Biochemist: The target is a DUF3892 domain-containing protein from Archangiaceae, and the sequence may be one domain of it: MASKWADYIITAVRFDTTGSRRIISLRVYPDEGSSLGESAVWSFEQVAQAILNGSTFVTATKNSNGKLDKGASVELSLRTRRDDTAKDNLDNLPTF
The starting binder is a nanobody of 112 residues: EVQLVESGGGLVQAGGSLRLSCVASGIISEKNQLAWYRQPPGNERDWVATILGGLPNYADSVKGRFTVSRDNAKNTLYLQMNSLEPEDTATYYCWDDKNRIWGQGTLVTVSS

The predicted pose of the binder on its target:
Amino acid sequence: MASKWADYIITAVRFDTTGSRRIISLRVYPDEGSSLGESAVWSFEQVAQAILNGSTFVTATKNSNGKLDKGASVELSLRTRRDDTAKDNLDNLPTF
Amino acid sequence: EVQLVESGGGLVQAGGSLRLSCVASGIISEKNQLAWYRQPPGNERDWVATILGGLPNYADSVKGRFTVSRDNAKNTLYLQMNSLEPEDTATYYCWDDKNRIWGQGTLVTVSS
């Protein structure tokens, strides 16, 4: 069987250039096991929708040999919008 | 088994418009990411646009000029190309990410 890491591999991100550094888009490759498919640039919203649809994503970085080192699995989470360095205010809300 | 067939290519003057179609032979789910790529003569295939569940995204070089859309009732993906430039000359391919299949391509030539 092919040794897929996930359905897709993310190798690069583009951030909003304003203060919050939110992800705008990502470079995504289909993981075809022993090789990668054609890359495309996905918006943050497209990746989020694909995760909600059940697709899996891992990050990867290029090593000194030009091959990919597997990074981490990607998941969605919610956070408040104030800034990227602030403590998440959702943790302070009452539970139910 | 799904097959994709592109059409709508042709010769057009700079500044003109074309609409490309990609008809699928089977059902294409809203969960399928569909895309357009293009291959300029003598060059590598480049990404142009994607659409997933109504969410489009575009390469910087075509943003504002091209619009991707889909008609699920017709199993058809569209690419509306406006304000065409000679640099848009290429064979255009559609791609279904879930089924991992390409169409055969349709040639667009933009003359100056």
Both chains are numbered sequentially, so antibody numbering schemes don't apply. Which surface of the target matters here?

Structural biologist: A patch where strands meet a helix. The strands contribute Tyr8, Arg14, Val28, Pro30, Ala40, Val41, Trp42 and Ser43, and the helix Glu45, Gln46, Gln49, Ala50 and Asn53. Loops at the edge add Lys4, Asp7, Asp31, Glu32, Glu38 and Ser39. So there is a greasy, partly aromatic center with polar and mostly acidic surroundings. Structures and rankings alike come from computation; no binding has been measured.

Biochemist: Take Arg100Lys in CDR3 first. The positive charge stays, but the head group changes. How does this mutant fare?

Structural biologist: It ranks lower than the starting design, so Arg100 stays. Neither version gives a modeled complex reliable enough to read contacts from, so the structures can't explain the drop.

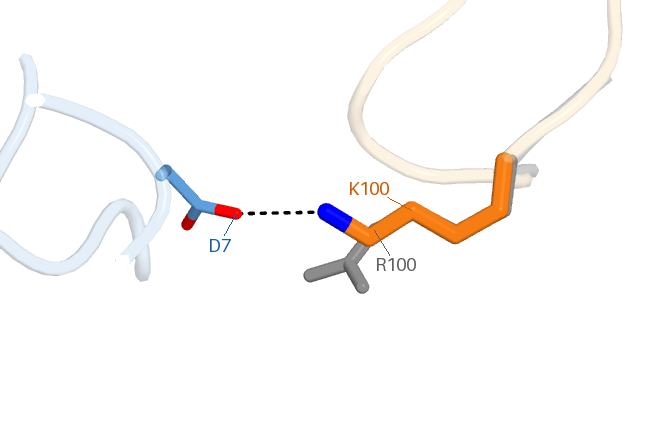
Close-up of Arg100Lys, with the old side chain in gray, the new one in orange and the target's Asp7 in blue. Each close-up shows one of several predicted models, with close polar atoms joined by dashes; the text follows the consensus of the predictions, so the two can differ.

Biochemist: Next, Thr50Asp in CDR2 swaps a small neutral side chain for an acid. Does the charge help?

Structural biologist: This mutant also ranks lower, and Thr50 is kept. The placement of both versions is uncertain. A negative charge may suit a partly greasy, partly acidic surface poorly, but that is inference from chemistry, not from contacts.

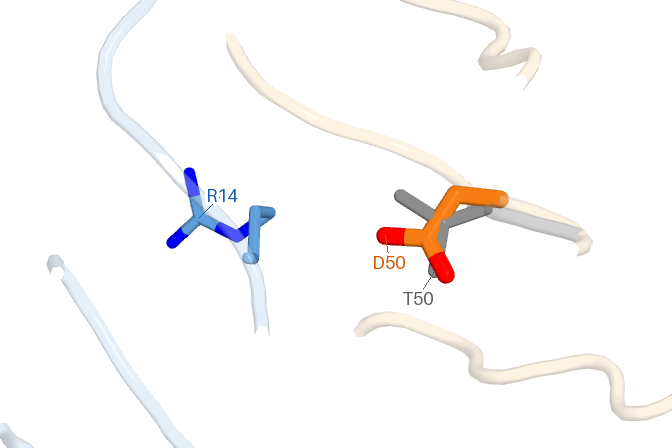
Close-up of Thr50Asp beside the target's Arg14.

Biochemist: Asp97Ile, in CDR3, goes the other way: a charged side chain becomes a branched, greasy one.

Structural biologist: The mutant ranks lower, and Asp97 remains. Again there is no trustworthy pose before or after, so the reason stays open.

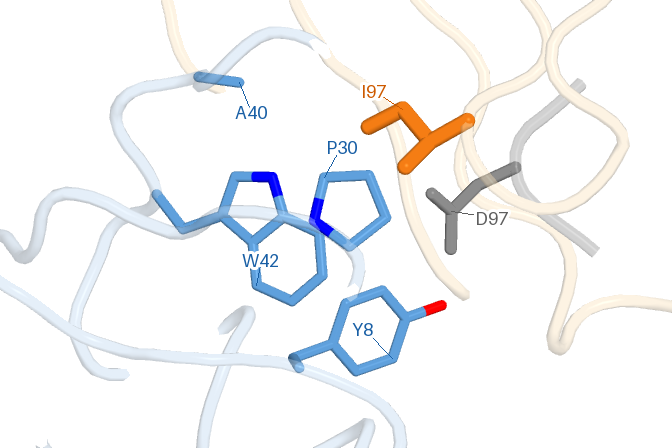
Close-up of Asp97Ile with the target's Tyr8, Pro30, Ala40 and Trp42.

Biochemist: In CDR1, Lys31Arg keeps the charge and alters the head group. Does position 31 care?

Structural biologist: Hardly: the mutant ranks level with the starting design, which carries on unchanged. No dependable contacts are modeled at this residue in either version.

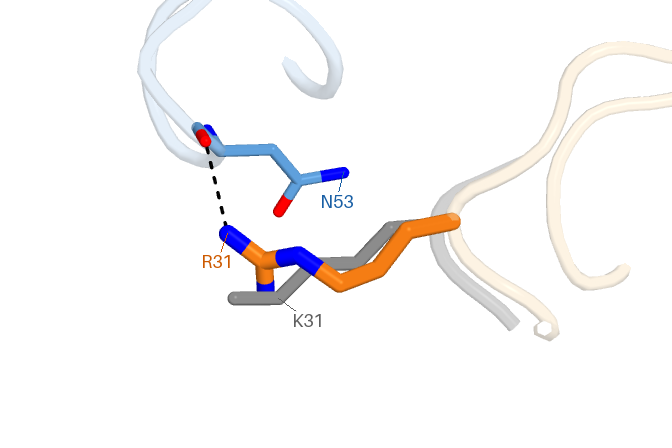
Close-up of Lys31Arg near the target's Asn53.

Biochemist: Now Gly53Gln in CDR2, where a residue with no side chain gains a long amide. What does that do?

Structural biologist: It ranks higher and becomes the best design so far. Gly53 had no reliably modeled contacts, whereas Gln53 lies against the target's Gln49 and hydrogen-bonds to the target's Asn53. A likely reason is that the long amide can reach this polar stretch of helix.

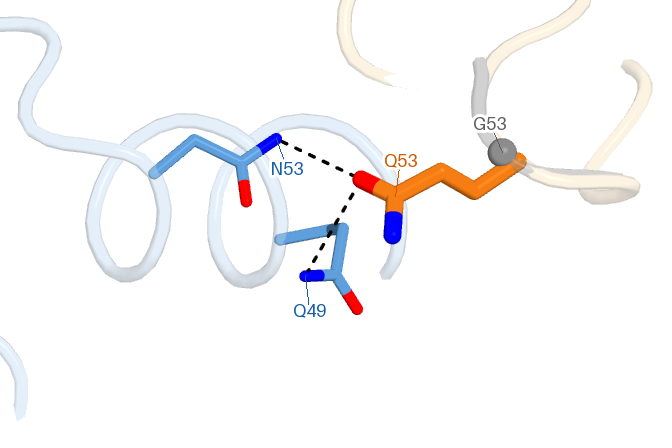
Close-up of Gly53Gln with the target's Gln49 and Asn53.

Biochemist: With Gln53 in place, Pro56Thr changes another CDR2 residue, from a rigid ring to a small polar side chain.

Structural biologist: This mutant ranks higher too, so Thr56 is carried forward alongside Gln53. Yet both Pro56 and Thr56 only graze the target's Gln46. The contacts don't account for the gain.

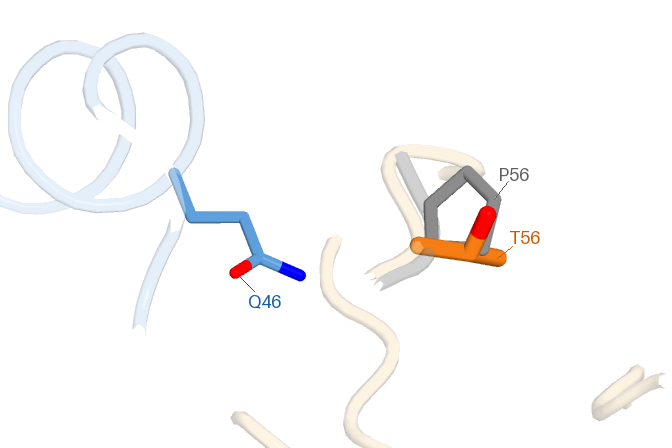
Close-up of Pro56Thr by the target's Gln46.

Biochemist: Arg100Lys can be asked again in this new background. Is the answer the same?

Structural biologist: Yes, the mutant ranks lower and Arg100 stays, but now there are contacts to read. Arg100 sits near the target's Lys4, an unfavorable pairing of like charges, yet its side chain hydrogen-bonds to the backbone of the target's Asp7 and Asp31 and rests on Pro30. Lys100 keeps none of that and lies against Glu32 instead. The binder's Tyr37 also loses a hydrogen bond to the backbone of Glu38. Arginine's broader head group, with more hydrogen-bonding capacity, probably suits this loop edge better.

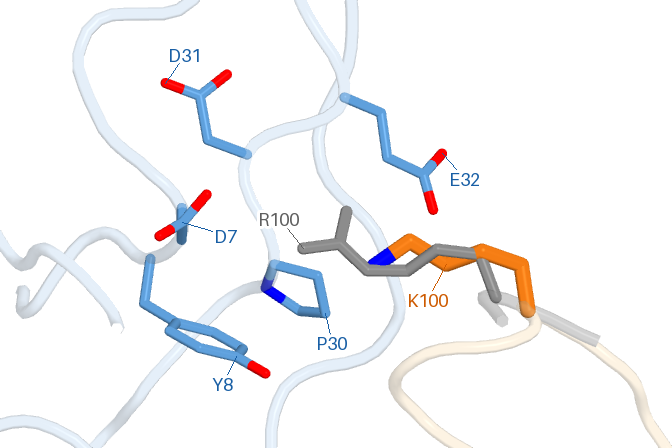
Close-up of Arg100Lys with the target's Asp7, Tyr8, Pro30, Asp31 and Glu32.

Biochemist: What about Gln53Ser? It is still polar, but much shorter.

Structural biologist: It ranks far lower, and Gln53 is retained. Gln53 had its contact with the target's Gln49 and its hydrogen bond to Asn53; Ser53 makes only slight contact with either. Being polar is apparently not enough here if the side chain is too short.

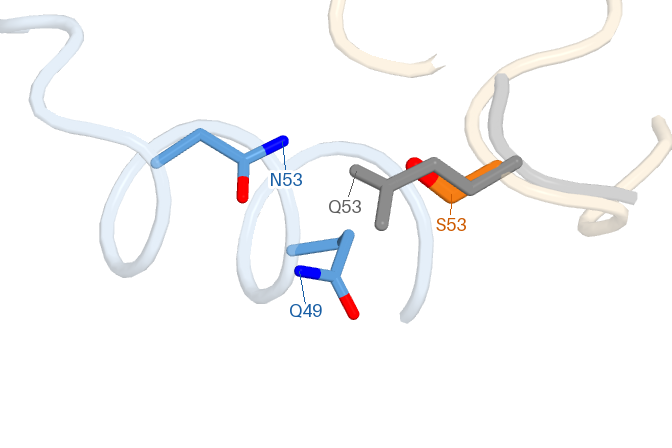
Close-up of Gln53Ser with the target's Gln49 and Asn53.

Biochemist: Asn57Gln, at the end of CDR2, is the reverse test: same amide, one carbon longer.

Structural biologist: That mutant ranks far lower, so Asn57 stays. The side chain of Asn57 hydrogen-bonds to the backbone of the target's Val41 and touches Ser43. Gln57 still leans on Val41 but loses the hydrogen bond and the contact with Ser43. The extra length probably spoils a close fit.

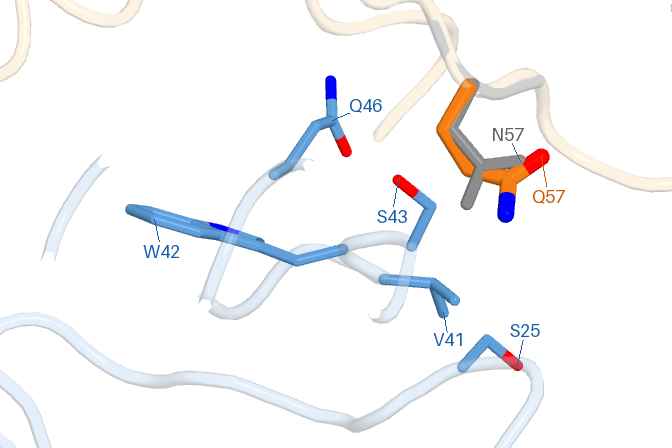
Close-up of Asn57Gln with the target's Ser25, Val41, Trp42, Ser43 and Gln46.

Biochemist: Back to CDR3 with Asp97Phe, an acid replaced by a flat, greasy ring.

Structural biologist: The mutant ranks higher, and Phe97 joins Gln53 and Thr56 in the best design so far. Asp97 touched and hydrogen-bonded to the target's Tyr8. Phe97 gives up that bond but covers Tyr8, Pro30, Ala40 and Trp42. Elsewhere, the binder's Gln33 and the backbone of Thr50 gain hydrogen bonds to Gln46, while Tyr37 loses one to the backbone of Glu38. An aromatic side chain plausibly matches this greasy patch better than a charge does.

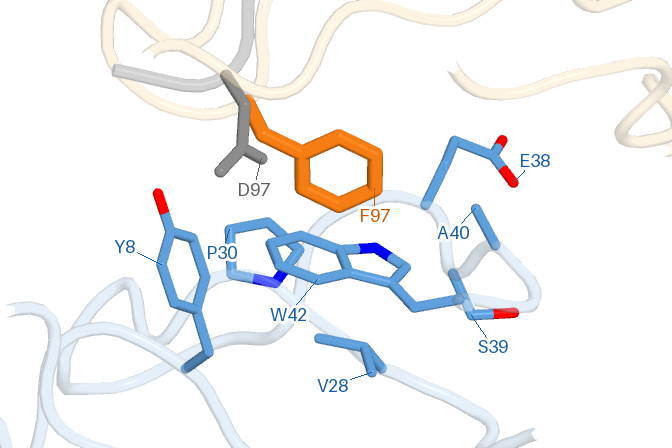
Close-up of Asp97Phe with the target's Tyr8, Val28, Pro30, Glu38, Ser39, Ala40 and Trp42.

Biochemist: Then Asn57His. Can a ring that still hydrogen-bonds stand in for the amide?

Structural biologist: Not by these predictions: it ranks far lower, and Asn57 is kept. The modeled complex is no longer reliable, so there are no new contacts to set against the asparagine's hydrogen bond to the Val41 backbone and its touch on Ser43. The bulkier ring may simply not fit.

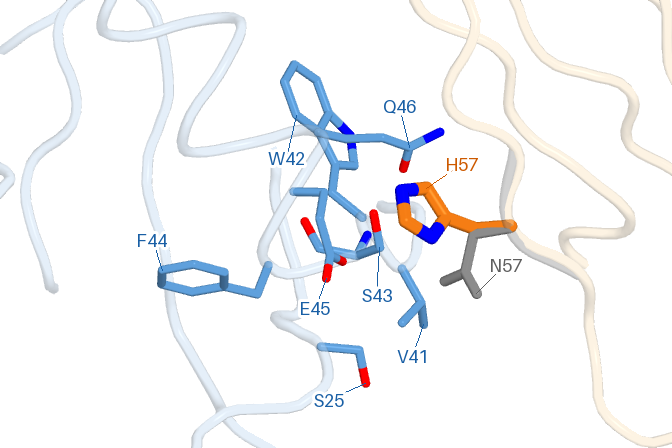
Asn57His laid onto the earlier design's pose, with the target's Val41, Trp42, Ser43 and Gln46 among the residues drawn.

Biochemist: Lys31Thr removes the charge from CDR1 and shortens the side chain. Does that matter?

Structural biologist: The mutant ranks about even with the best design so far, which keeps Lys31. Lysine and threonine both rest against the target's Asn53. This spot seems to demand neither charge nor length.

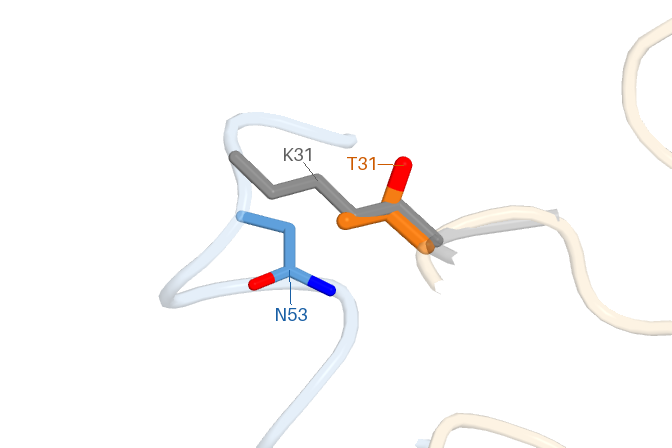
Close-up of Lys31Thr beside the target's Asn53.

Biochemist: Thr56Leu keeps a modest size but trades polar for greasy. What happens?

Structural biologist: It ranks far lower, and Thr56 stays. Both side chains have only marginal contact with Gln46, so the local picture explains little. The whole modeled placement of the binder moves, though why leucine would cause that is unclear.

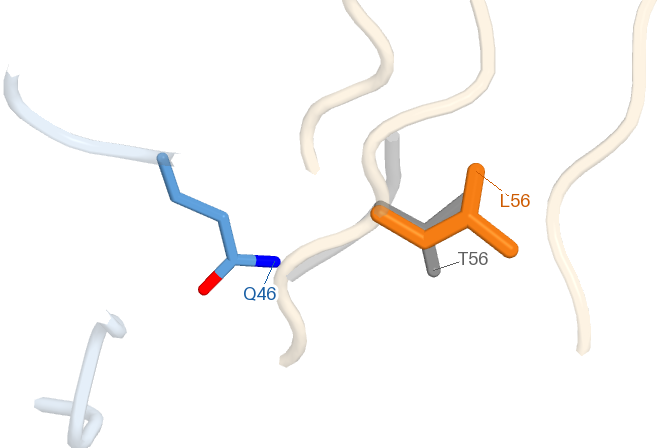
Close-up of Thr56Leu by the target's Gln46, with the old binder laid onto the new pose.

Biochemist: One more at position 57: Asn57Asp, nearly the same shape but negatively charged.

Structural biologist: This ranks far lower as well, leaving Asn57 in place. The model gives no dependable pose for Asp57, while Asn57 has its bond to the Val41 backbone and its contact with Ser43. Since the size hardly changes, the likely culprit is the charge replacing a neutral amide.

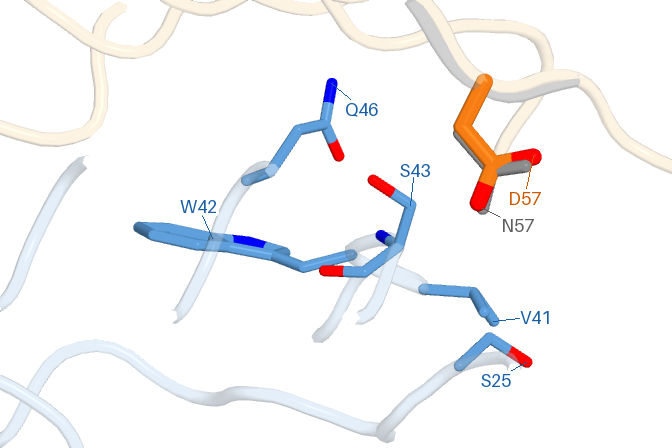
Asn57Asp laid onto the earlier design's pose, with the target's Ser25, Val41, Trp42, Ser43 and Gln46.

Biochemist: Phe97Tyr adds just a hydroxyl to the CDR3 ring. Is that tolerated?

Structural biologist: It ranks far lower, so Phe97 remains. Tyr97 still covers the target's Tyr8, Pro30 and Trp42, losing only Ala40, and the binder's Tyr37 no longer rests on Ser39. Those losses look small beside the size of the drop. A polar hydroxyl in greasy surroundings may carry a cost, but the contacts don't settle it.

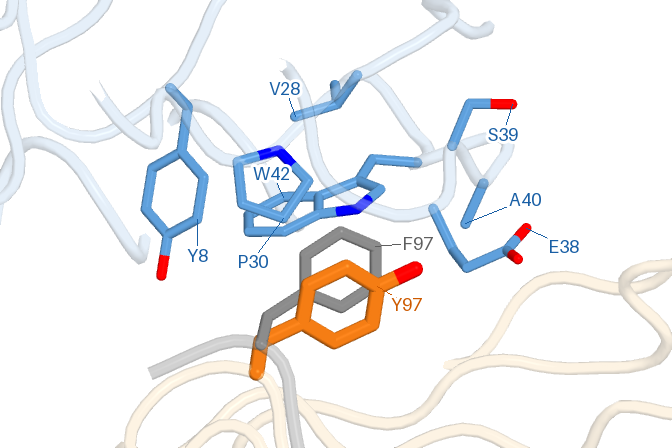
Close-up of Phe97Tyr with the target's Tyr8, Val28, Pro30, Glu38, Ser39, Ala40 and Trp42.

Biochemist: Thr50Leu returns to CDR2. It gives up a hydroxyl for a larger greasy side chain. Is that a good trade?

Structural biologist: By prediction, yes: it ranks higher, and Leu50 is carried forward with Gln53, Thr56 and Phe97. Thr50 hydrogen-bonded through its side chain to the Val41 backbone and to Gln46, and through its own backbone to Gln46 too. Leu50 has none of these but settles against Ala40 and Trp42. The binder's Arg45 also gains a salt bridge with the target's Glu38. Greasy contact beside Trp42 seems to outweigh the lost hydrogen bonds.

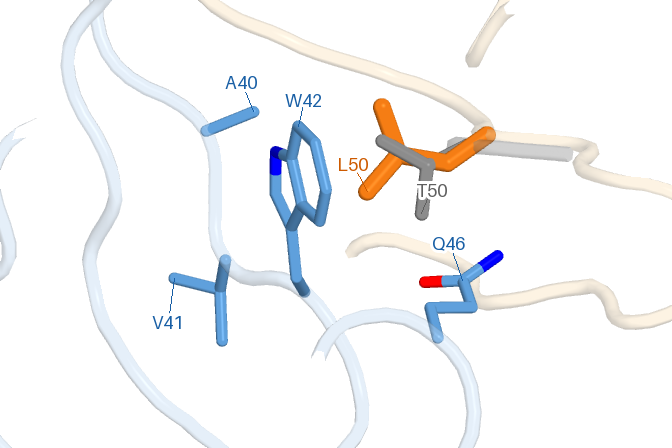
Close-up of Thr50Leu with the target's Ala40, Val41, Trp42 and Gln46.

Biochemist: With Leu50 now next to Trp42, does Phe97Tyr get a different verdict?

Structural biologist: No, it again ranks far lower, and Phe97 stays. This time the mutant has no reliable pose at all, whereas Phe97 covers Tyr8, Pro30, Ala40 and Trp42. The added hydroxyl remains the only chemical difference, so its polarity is the natural suspect.

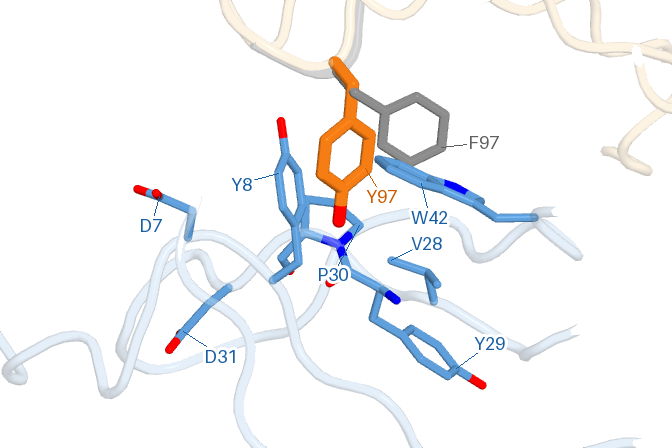
Phe97Tyr laid onto the earlier design's pose, with the target's Tyr8, Pro30, Asp31 and Trp42 among the residues drawn.

Biochemist: And Phe97Leu, which stays greasy but loses the ring?

Structural biologist: It ranks far lower too, and Phe97 is retained. Leu97 leaves the model without a dependable pose. Greasiness alone seems insufficient; the flat aromatic ring probably matters against Tyr8, Pro30 and Trp42.

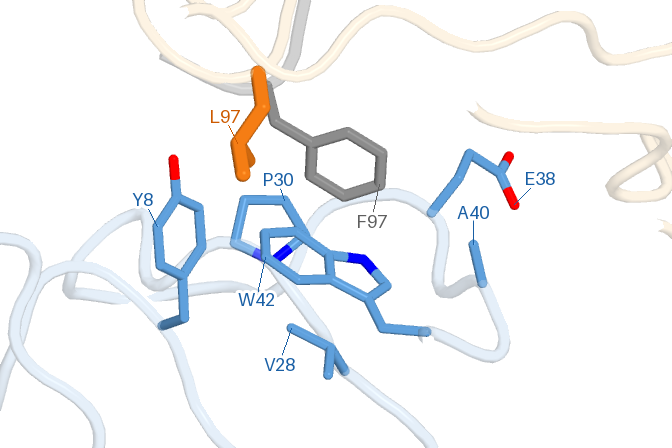
Phe97Leu laid onto the earlier design's pose, with the target's Tyr8, Val28, Pro30, Glu38, Ala40 and Trp42.

Biochemist: So which design finishes on top, and what does it look like?

Structural biologist: The one carrying Thr50Leu, Gly53Gln, Pro56Thr and Asp97Phe. It ranks far higher than the starting design, and its modeled interface is confident: EVQLVESGGGLVQAGGSLRLSCVASGIISEKNQLAWYRQPPGNERDWVALILQGLTNYADSVKGRFTVSRDNAKNTLYLQMNSLEPEDTATYYCWDFKNRIWGQGTLVTVSS

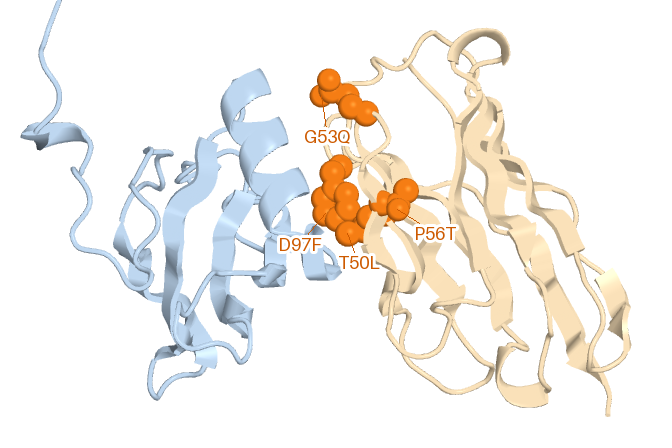
The whole final complex, target in pale blue and binder in pale orange, with the side chains that differ from the start as orange spheres.

Biochemist: What does this target want from a binder, then?

Structural biologist: The predictions favor a greasy center with a precise polar rim. At position 97, phenylalanine is preferred over aspartate, tyrosine and leucine, so the advice is a nonpolar aromatic ring over Tyr8, Pro30, Ala40 and Trp42. Isoleucine also fell short of aspartate there, though only in the starting background. At position 50, leucine beside Ala40 and Trp42 outranks threonine; aspartate did poorly, but was tried only at the start.

Biochemist: And the polar positions?

Structural biologist: Position 53 favors a side chain long enough to reach Gln49 and Asn53 on the helix: glutamine beats both glycine and serine. Position 57 wants asparagine itself, with its bond to the Val41 backbone; a longer amide, a ring or an acid all rank far lower. Position 100 favors arginine over lysine at the Asp7 and Asp31 loops, despite Lys4 nearby. Threonine is best of the three residues tried at 56, for reasons the contacts don't show, and 31 is permissive.

Biochemist: Does anything matter that was never varied?

Structural biologist: Possibly. In the final model, the binder's Leu52 and Leu55 lie along the helix around Gln46 and Gln49, Gln33 bonds to Gln46 and touches Trp42, and Trp47 covers Ala40 and Val41. Tyr37, Arg45 and Trp102 gather around Glu38, where Arg45 supplies the matching charge. Those contacts are reasons to be careful with these residues, not proof that they are needed. What to avoid is clearer: acids at 50 and 57, a shortened side chain at 53, and anything but a plain aromatic ring at 97.